# Substitutions in an antibody Fv against a DUF5666 protein

The target is a DUF5666 domain-containing protein from Gammaproteobacteria.

Target sequence (residues cited without a prefix): MKRVPGLLSAGTLLLFSGQVLADDMEGSIESLDTNAQTFVLQGITFKTTDNTDYDDGLTQFADLEAGLRVEVDFTFINGIHYATEIELDKP

Starting Fv (heavy chain H: and light chain L:, each numbered sequentially): VH: QVQLVQSGSELKKPGASVKVSCKASGYTFTKYPTHWVRQAPGQGLEWMGWIDALLGLSTYADDFKGRFVFSLDTSVSTAYLQISSLKAEDTAVYYCARFDLQQNTLGYWGQGTLVTVSS VL: DIVMTQSPLSLPVTPGEPASISCKSSQSLLYSYSGKNLLAWYLQKPGQSPQLLIYWASSRFSGVPDRFSGSGSGTDFTLKISRVEAEDVGVYYCKQSLSGQAFGQGTKLEIK

Backbone model:
Amino acid sequence: MKRVPGLLSAGTLLLFSGQVLADDMEGSIESLDTNAQTFVLQGITFKTTDNTDYDDGLTQFADLEAGLRVEVDFTFINGIHYATEIELDKP
Amino acid sequence: QVQLVQSGSELKKPGASVKVSCKASGYTFTKYPTHWVRQAPGQGLEWMGWIDALLGLSTYADDFKGRFVFSLDTSVSTAYLQISSLKAEDTAVYYCARFDLQQNTLGYWGQGTLVTVSS
Amino acid sequence: DIVMTQSPLSLPVTPGEPASISCKSSQSLLYSYSGKNLLAWYLQKPGQSPQLLIYWASSRFSGVPDRFSGSGSGTDFTLKISRVEAEDVGVYYCKQSLSGQAFGQGTKLEIK
């Protein structure tokens, strides 16, 4: 599922909350841990959950691999970066 | 206006259960985690943990793993704290609070619910 | 676990005088992604729930008077009140949000 509206469709309506709904970053996956269901992007370890939304050519954690360029939406709670959405980062 | 309104005070005997409600208004309830904080009489603030609809997760601080259960009813924008097998030391004011992701902190608090456990 | 230590625990002040409260964390509170120190200050007035004063160590929350200021980074933080008013009485707490949530013990500010 694409990263959507909160960033863009929010325009004026999401001035504050659009900036707050989720942070994001993009880059190449540096490493993964299949047992922990985590991956590293820009030196940050992201944890996926059963509710992580995969989009733009991705469907599941197993589609991820080192070197793959992605955009990750996340929320940082209690010391953990939870991936809320992951999609291929198209040039 | 962001508002969290908690249920009224409770007087319980040891061994009973209690369920405190925290009704949210003025924001999209499912987009923000709800945290619970305890304050025993005359004591400081003690973080208990959080629950979040978006992540589908809840997390409890070590001292609150067991008899304390967080839940949500998103249809009425309400978070719940249930305490089972109540003990005298559970006597406290219990607060719910919204975690503001922008500020990385607890920006809005409920008014508190006093739970008194006595024989 | 990150431990938060406040001092003093009791702070009597004369109205109109400044006040200063120290908060130290057992680990750095710097969040590398944002470059912010995830340290907040709260005031709990008598009989009320806590209210947020300062977030990110030095940013005032909406509606907080500018006589309140926060400073510090890493492990050492300070809340200052430039001129204490009667309405400022209560218990002040620092809190970290970097790894879980943890409050300091509280500093009771009272008018002497």

Every structure and binding effect described here is predicted by computation, not measured.

## H:T59Y + H:F99Y + H:Q102R + L:G100N

In the starting design, H:Thr59 (CDR-H2) has no stable contact. In CDR-H3, H:Phe99 grazes Phe76 and H:Gln102 rests against Val20, while L:Gly100 (CDR-L3) brushes Asn78 and Gly79.

The variant is a large predicted gain and becomes the best design so far. H:Tyr99 lies against Ile77 and the unchanged H:Leu54 reaches Thr84, while the other new residues make only glancing contacts. Covering the hydrophobic Ile77 may help, although no substitution is tested alone.

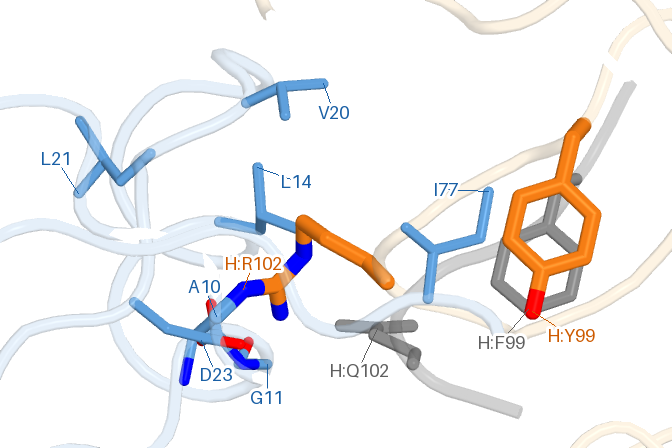
H:Q102R and H:F99Y near Leu21, Asp23 and Ile77, with old side chains gray, new ones orange and target residues blue. Here and below, any dashes link polar atoms that lie close in one sampled model; the text goes by what most predictions agree on, which may be fewer bonds.

## H:Y59T + H:R102N + L:Y31H + L:L98I

H:Tyr59 and H:Arg102 touch the target lightly. L:Tyr31 (CDR-L1) and L:Leu98 (CDR-L3) both cover Phe76, and the tyrosine also hydrogen-bonds to His81.

The calculation strongly disfavors this variant, which is dropped. No reliable binding mode emerges, so disrupted packing around Phe76 is only a possible cause.

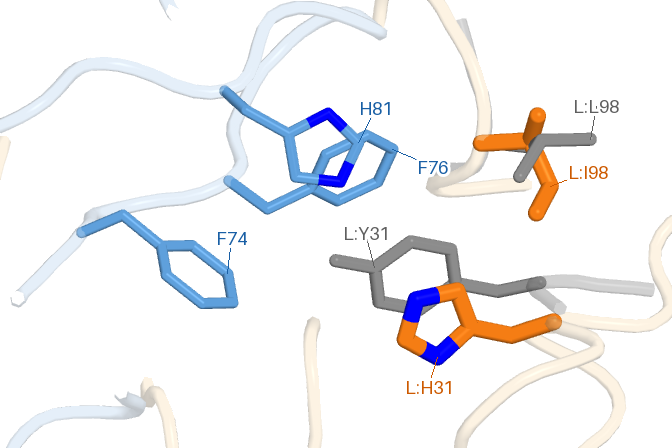
L:Y31H and L:L98I overlaid on the earlier pose, beside Phe76 and His81.

## H:L54E + H:L55Y + H:R102L + L:Y31T

In CDR-H2, H:Leu54 contacts Asn51 and Thr84, and H:Leu55 contacts Thr75 and Tyr82. H:Arg102 skims Leu21 and Asp23, and L:Tyr31 holds Phe76 and His81.

These substitutions are predicted to weaken binding greatly and are discarded. The antibody shifts, bringing H:Tyr55 to Phe16 and H:Leu102 to Gln19, while L:Thr31 has no stable partner. Threonine is probably too short to replace the aromatic ring.

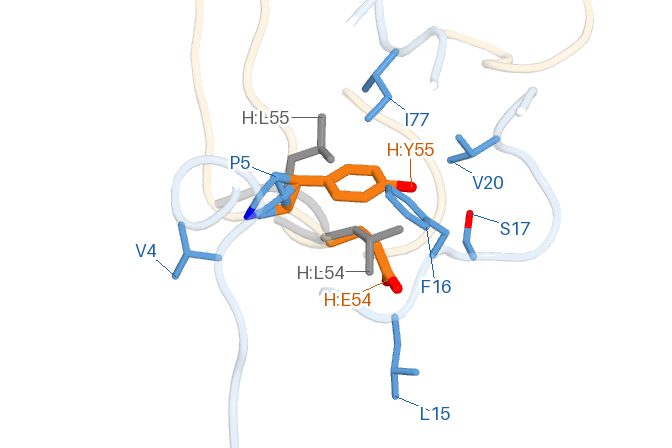
H:L55Y and H:L54E near Leu15, Phe16 and Ser17, with the earlier binder overlaid on the variant's pose.

## H:G56F + H:L57E + H:L101D + L:S97L

In CDR-H2, H:Gly56 grazes Asn51 and H:Leu57 leans on Tyr82. H:Leu101 (CDR-H3) meets Thr75, and L:Ser97 (CDR-L3) brushes Phe76.

A large predicted loss rules the variant out. H:Phe56 meets Asn51, whose hydrogen bond to the H:Leu54 backbone disappears, and H:Glu57 trades Tyr82 for Thr49. H:Asp101 sits close to Asp23, suggesting repulsion between carboxylates.

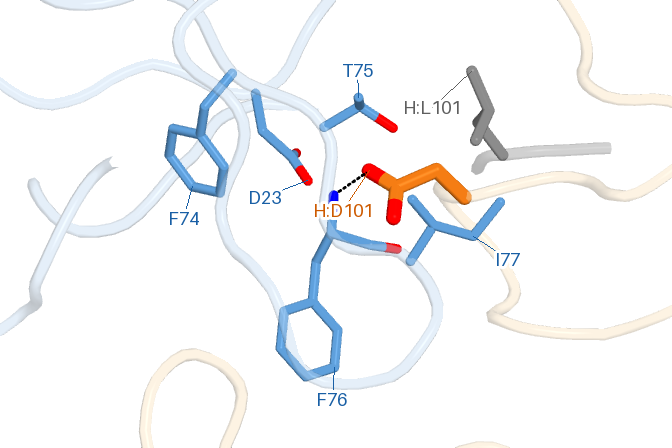
H:L101D beside Asp23 and Thr75.

## H:W50M + H:L55Y + H:Y99V + H:L101M

H:Trp50 (CDR-H2) and H:Tyr99 both cover Ile77, and the tryptophan hydrogen-bonds to Asn78. Both leucines contact Thr75.

This set is computed to be highly unfavorable and is not kept. Its placement is uncertain, but removing two aromatic rings plausibly leaves Ile77 poorly covered.

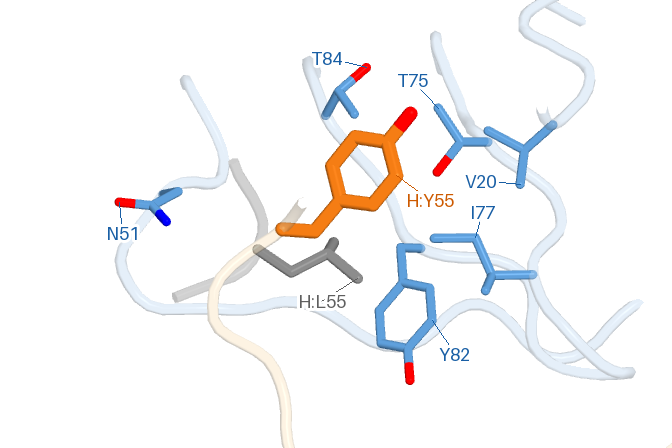
H:L55Y with Thr75 and Tyr82.

## H:L54F + H:L55V + H:G56Q + L:Y31I

The three consecutive CDR-H2 residues face Asn51, Thr75, Tyr82 and Thr84, while L:Tyr31 engages Phe76 and His81.

Predicted binding weakens sharply, and the variant is set aside without a dependable structure. Isoleucine has no side-chain hydrogen bond to offer His81, which may contribute.

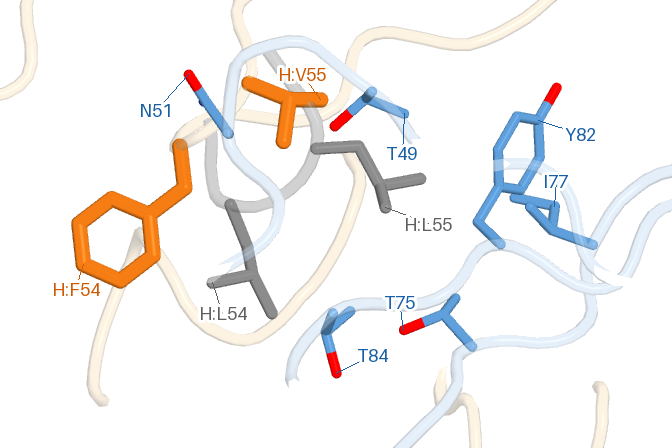
H:L55V and H:L54F overlaid on the earlier pose, near Asn51, Tyr82 and Thr84.

## H:L101F + L:Y33V + L:S97T + L:N100D

L:Tyr33 (CDR-L1) lies against Asp23, Met25 and Phe74 and hydrogen-bonds to the Asp24 backbone. H:Leu101 meets Thr75, while L:Ser97 and L:Asn100 make marginal contacts.

The variant is computed to be unfavorable and is dropped. H:Phe101 keeps Thr75 and L:Asp100 hydrogen-bonds to Asn78, but L:Val33 reaches only Ile44. Losing the broad ring probably outweighs the added bond.

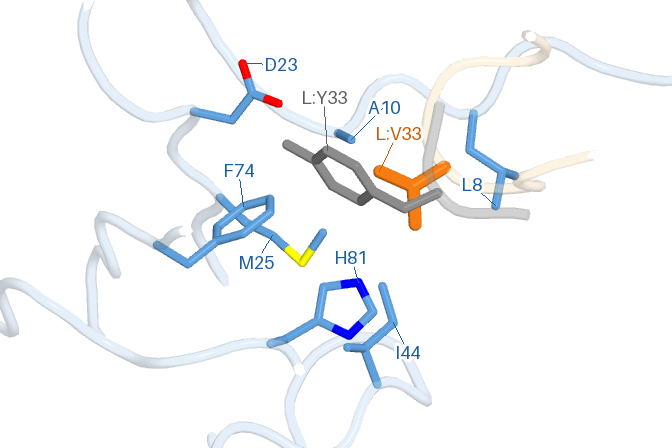
L:Y33V among Asp23, Met25, Ile44 and Phe74.

## H:Y32S + H:H35N + H:L54K + L:Y31G

In CDR-H1, H:Tyr32 grazes Val20 and H:His35 grazes Ile77. H:Leu54 contacts Asn51 and Thr84, and L:Tyr31 contacts Phe76 and His81.

Strongly disfavored by the calculation, the variant goes no further. H:Lys54 preserves the leucine's contacts, but the other three positions disengage and the antibody shifts. The missing L:Tyr31 ring is a likely contributor.

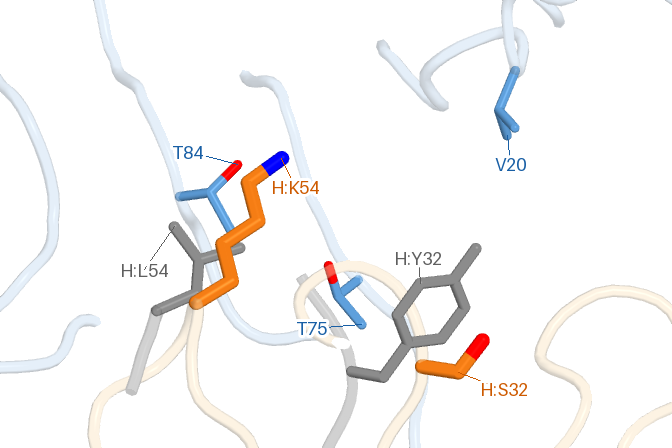
H:L54K and H:Y32S with Val20, Thr75 and Thr84.

## H:L54H + H:S58T + L:Y33W + L:G35K

H:Leu54 touches Thr84 and bonds to Asn51 through its backbone. L:Tyr33 spans Asp23 to Met25 and Phe74. H:Ser58 (CDR-H2) and L:Gly35 (CDR-L1) have no lasting contacts.

The combination is predicted to strengthen binding and becomes the best design so far. L:Trp33 gives up Asp23 and the Asp24 hydrogen bond but covers Met25, Ile44 and Phe74 together. H:His54 retains the leucine's contacts, and the other two positions remain unengaged. The larger indole probably suits this hydrophobic patch, though its effect is not isolated.

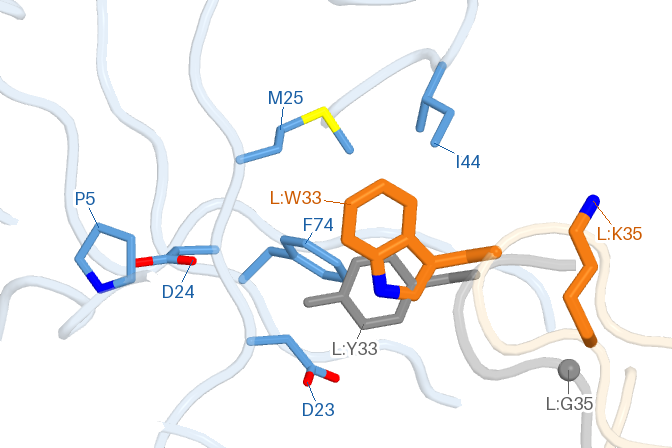
L:Y33W and L:G35K with Met25, Ile44 and Phe74.

## H:Y99V + L:L38W + L:L98V + L:Q101H

H:Tyr99 covers Ile77, L:Leu38 (CDR-L1) and L:Leu98 press against Phe76, and L:Gln101 (CDR-L3) hydrogen-bonds to Asn78.

The predicted loss is large, and the set is discarded. No trustworthy complex results, though enlarging one leucine position while shrinking the other may spoil the fit around Phe76.

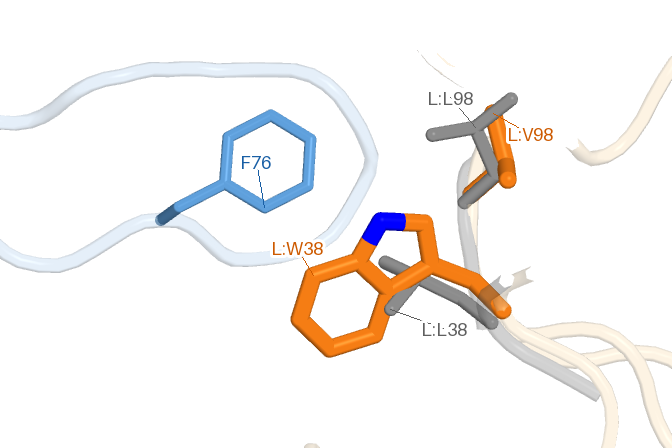
L:L98V and L:L38W overlaid on the earlier pose, around Phe76.

## H:P33T + H:L55V + H:Y59L + H:L101Y

H:Pro33 (CDR-H1) rests on Ile77, H:Leu55 on Thr75 and Tyr82, H:Tyr59 on Asn78, and H:Leu101 on Thr75 and Ile77.

The calculation heavily disfavors the variant, so it is dropped. H:Val55 gains Ile77 and a backbone hydrogen bond to Thr49, but H:Thr33, H:Tyr99 and H:Tyr101 all lack close contact with Ile77. Looser enclosure of that residue may explain the result.

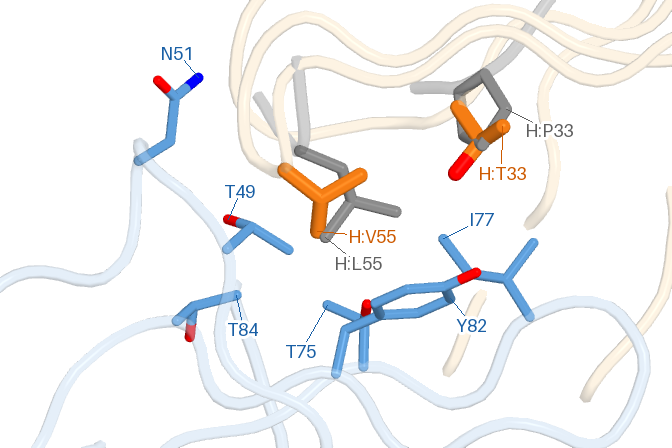
H:L55V and H:P33T near Thr49, Ile77 and Tyr82.

## H:G56N + H:Y59W + L:S99T + L:N100L

H:Gly56 skims Asn51. H:Tyr59 lies against Asn78, which L:Ser99 and L:Asn100 in CDR-L3 touch lightly.

Binding is predicted to weaken greatly, and nothing is carried forward. H:Trp59 moves to Ile80, while L:Leu100 and H:Trp50 close against Asn78. These contacts do not explain the loss.

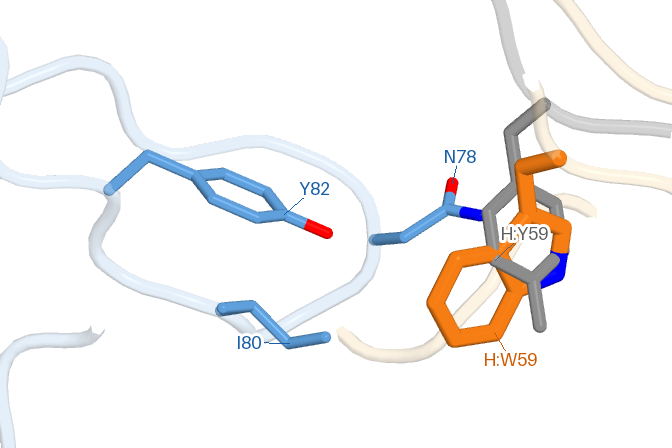
H:Y59W with Asn78, Ile80 and Tyr82.

## H:Y99F + H:R102A + H:L106F + L:S99N

In CDR-H3, H:Tyr99 covers Ile77, H:Arg102 brushes Val20 and Leu21, and H:Leu106 has no stable target contact. L:Ser99 grazes Asn78 and Gly79.

The variant is computed to be very unfavorable and is not retained. H:Ala102 meets Val20, but H:Phe99 leaves Ile77 and L:Gln101 loses its bond to Asn78. Phenylalanine also misses Ile77 in the starting design, suggesting that the tyrosine hydroxyl helps position the ring.

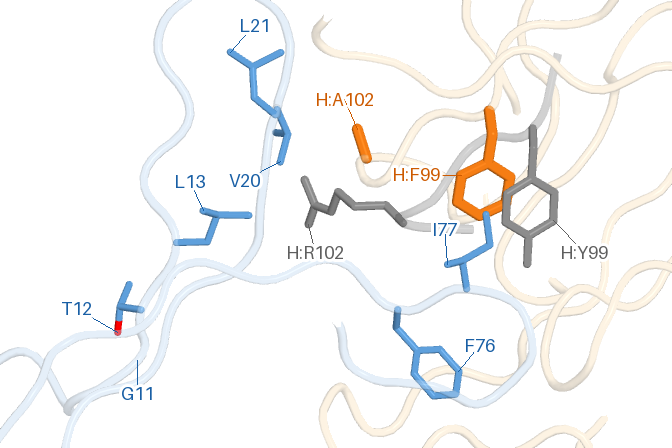
H:R102A and H:Y99F near Val20, Phe76 and Ile77.

## H:P33T + H:A53K + H:R102H + L:Y31F

H:Pro33 contacts Ile77, and L:Tyr31 hydrogen-bonds to His81. H:Ala53 (CDR-H2) just reaches Asn51, and H:Arg102 skims Val20 and Leu21.

The result is a large predicted loss, and the variant is dropped. Its binding mode is unresolved, so the missing tyrosine hydroxyl and crowding by lysine are only candidate causes.

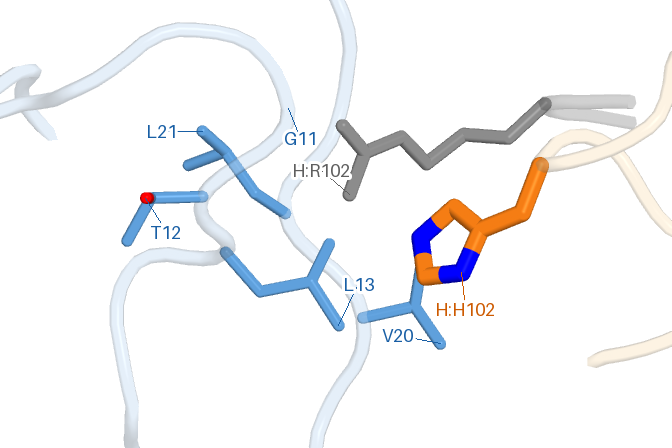
H:R102H overlaid on the earlier pose, near Val20 and Leu21.

## H:L57F + L:L98Y + L:N100D + L:Q101M

H:Leu57 meets Tyr82, and L:Leu98 covers Phe76 while pairing backbones with Gly79. L:Asn100 brushes Asn78, to which L:Gln101 hydrogen-bonds.

These substitutions are strongly disfavored by the calculation and discarded. H:Phe57 adds Lys47, and L:Tyr98 keeps Gly79 but loses Phe76. Asn78 now lies against L:Met101 and loses its bond to H:Trp50 as well. Covering an amide while removing its polar partners is probably costly.

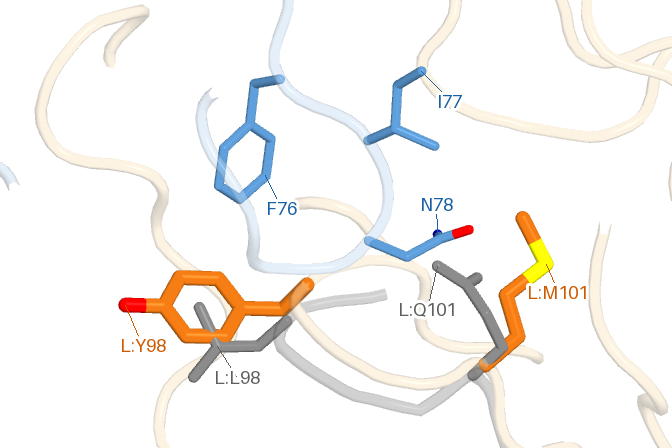
L:L98Y and L:Q101M beside Phe76, Ile77 and Asn78.

## H:Y32K + H:A53Y + H:L55M + L:N100H

H:Tyr32 has no persistent contact, H:Ala53 grazes Asn51, and L:Asn100 grazes Asn78. H:Leu55 sits against Thr75 and Tyr82.

A steep predicted loss leaves the best design so far unchanged. The antibody cannot be placed reliably, though added bulk in CDR-H2 might disturb its fit.

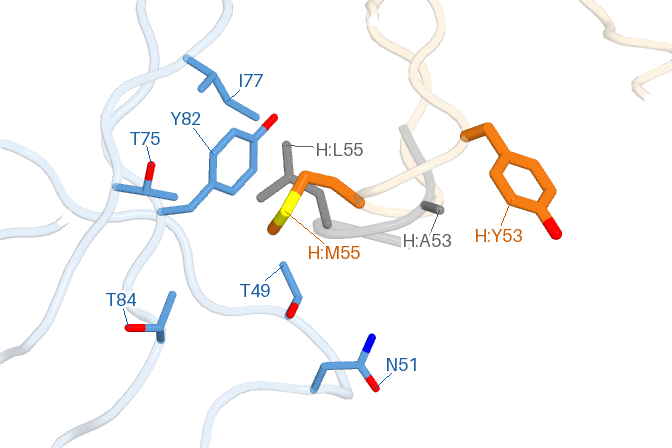
H:L55M and H:A53Y near Asn51, Thr75 and Tyr82.

## H:W50F + H:L55M + H:L57F + L:Y31T

H:Trp50 engages Ile77 and Asn78, both leucines contact Tyr82, and L:Tyr31 holds Phe76 and His81.

Computed to be highly unfavorable, this variant is set aside. No credible pose is found, but phenylalanine lacks the indole's hydrogen-bond donor and threonine lacks the tyrosine's reach, either of which could matter.

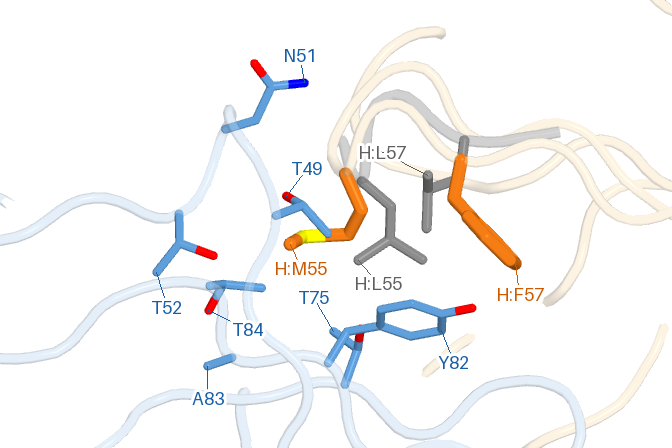
H:L55M and H:L57F with Thr49, Thr75 and Tyr82.

## H:L55M + H:L57N + H:R102W + L:L38V

H:Leu55 and H:Leu57 share Tyr82, H:Arg102 brushes Val20 and Leu21, and L:Leu38 contacts Phe76.

The set is predicted to weaken binding severely and is dropped. With the structure uncertain, poorer hydrophobic coverage of Tyr82 and Phe76 is a tentative explanation.

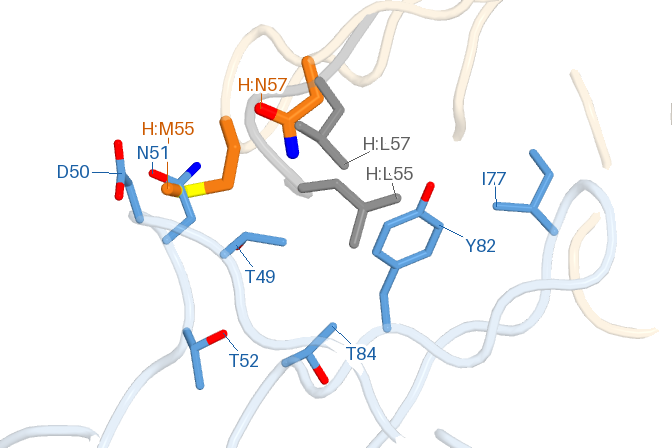
H:L55M and H:L57N overlaid on the earlier pose, near Thr49, Asn51 and Tyr82.

## The resulting design and what the target favors

The best design overall is: VH: QVQLVQSGSELKKPGASVKVSCKASGYTFTKYPTHWVRQAPGQGLEWMGWIDAHLGLTYYADDFKGRFVFSLDTSVSTAYLQISSLKAEDTAVYYCARYDLRQNTLGYWGQGTLVTVSS VL: DIVMTQSPLSLPVTPGEPASISCKSSQSLLYSWSKKNLLAWYLQKPGQSPQLLIYWASSRFSGVPDRFSGSGSGTDFTLKISRVEAEDVGVYYCKQSLSNQAFGQGTKLEIK

It carries H:L54H + H:S58T + H:T59Y + H:F99Y + H:Q102R + L:Y33W + L:G35K + L:G100N. Its predicted gain over the start is large, and its interface is modelled with moderate confidence.

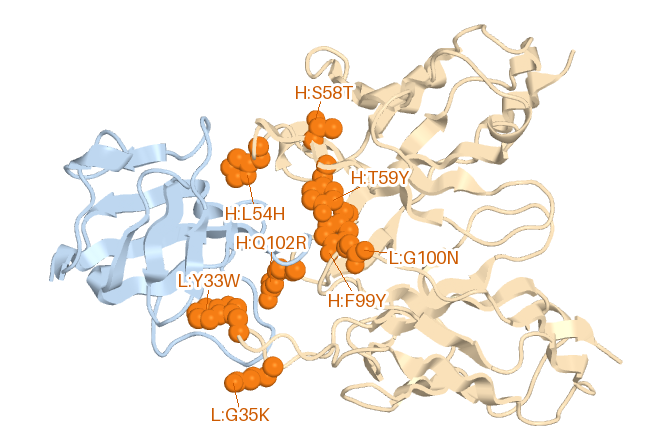
The final complex, with the target pale blue, the binder pale orange and side chains that differ from the start as orange spheres.

The predictions favor enclosing the target segment from Thr75 to Tyr82, although grouped substitutions make each positional preference an inference. Phe76 is best served by L:Tyr31, L:Leu38 and L:Leu98, and Ile77 by H:Pro33, H:Trp50, H:Tyr99 and H:Leu101. H:Leu55 and H:Leu57 supply aliphatic cover for Tyr82, and a large aromatic, L:Trp33, suits the patch of Met25, Ile44 and Phe74.

They also favor specific hydrogen-bond partners: H:Trp50 and L:Gln101 for Asn78, and L:Tyr31 for His81. The bonds from H:His54 to Asn51 and from L:Leu98 to Gly79 use the binder's backbone and can survive a change of side chain.

The calculations argue against replacing L:Tyr31, H:Leu55 or H:Tyr99, shrinking the interface aromatics, placing a carboxylate near Asp23, or depriving Asn78 of its polar partners.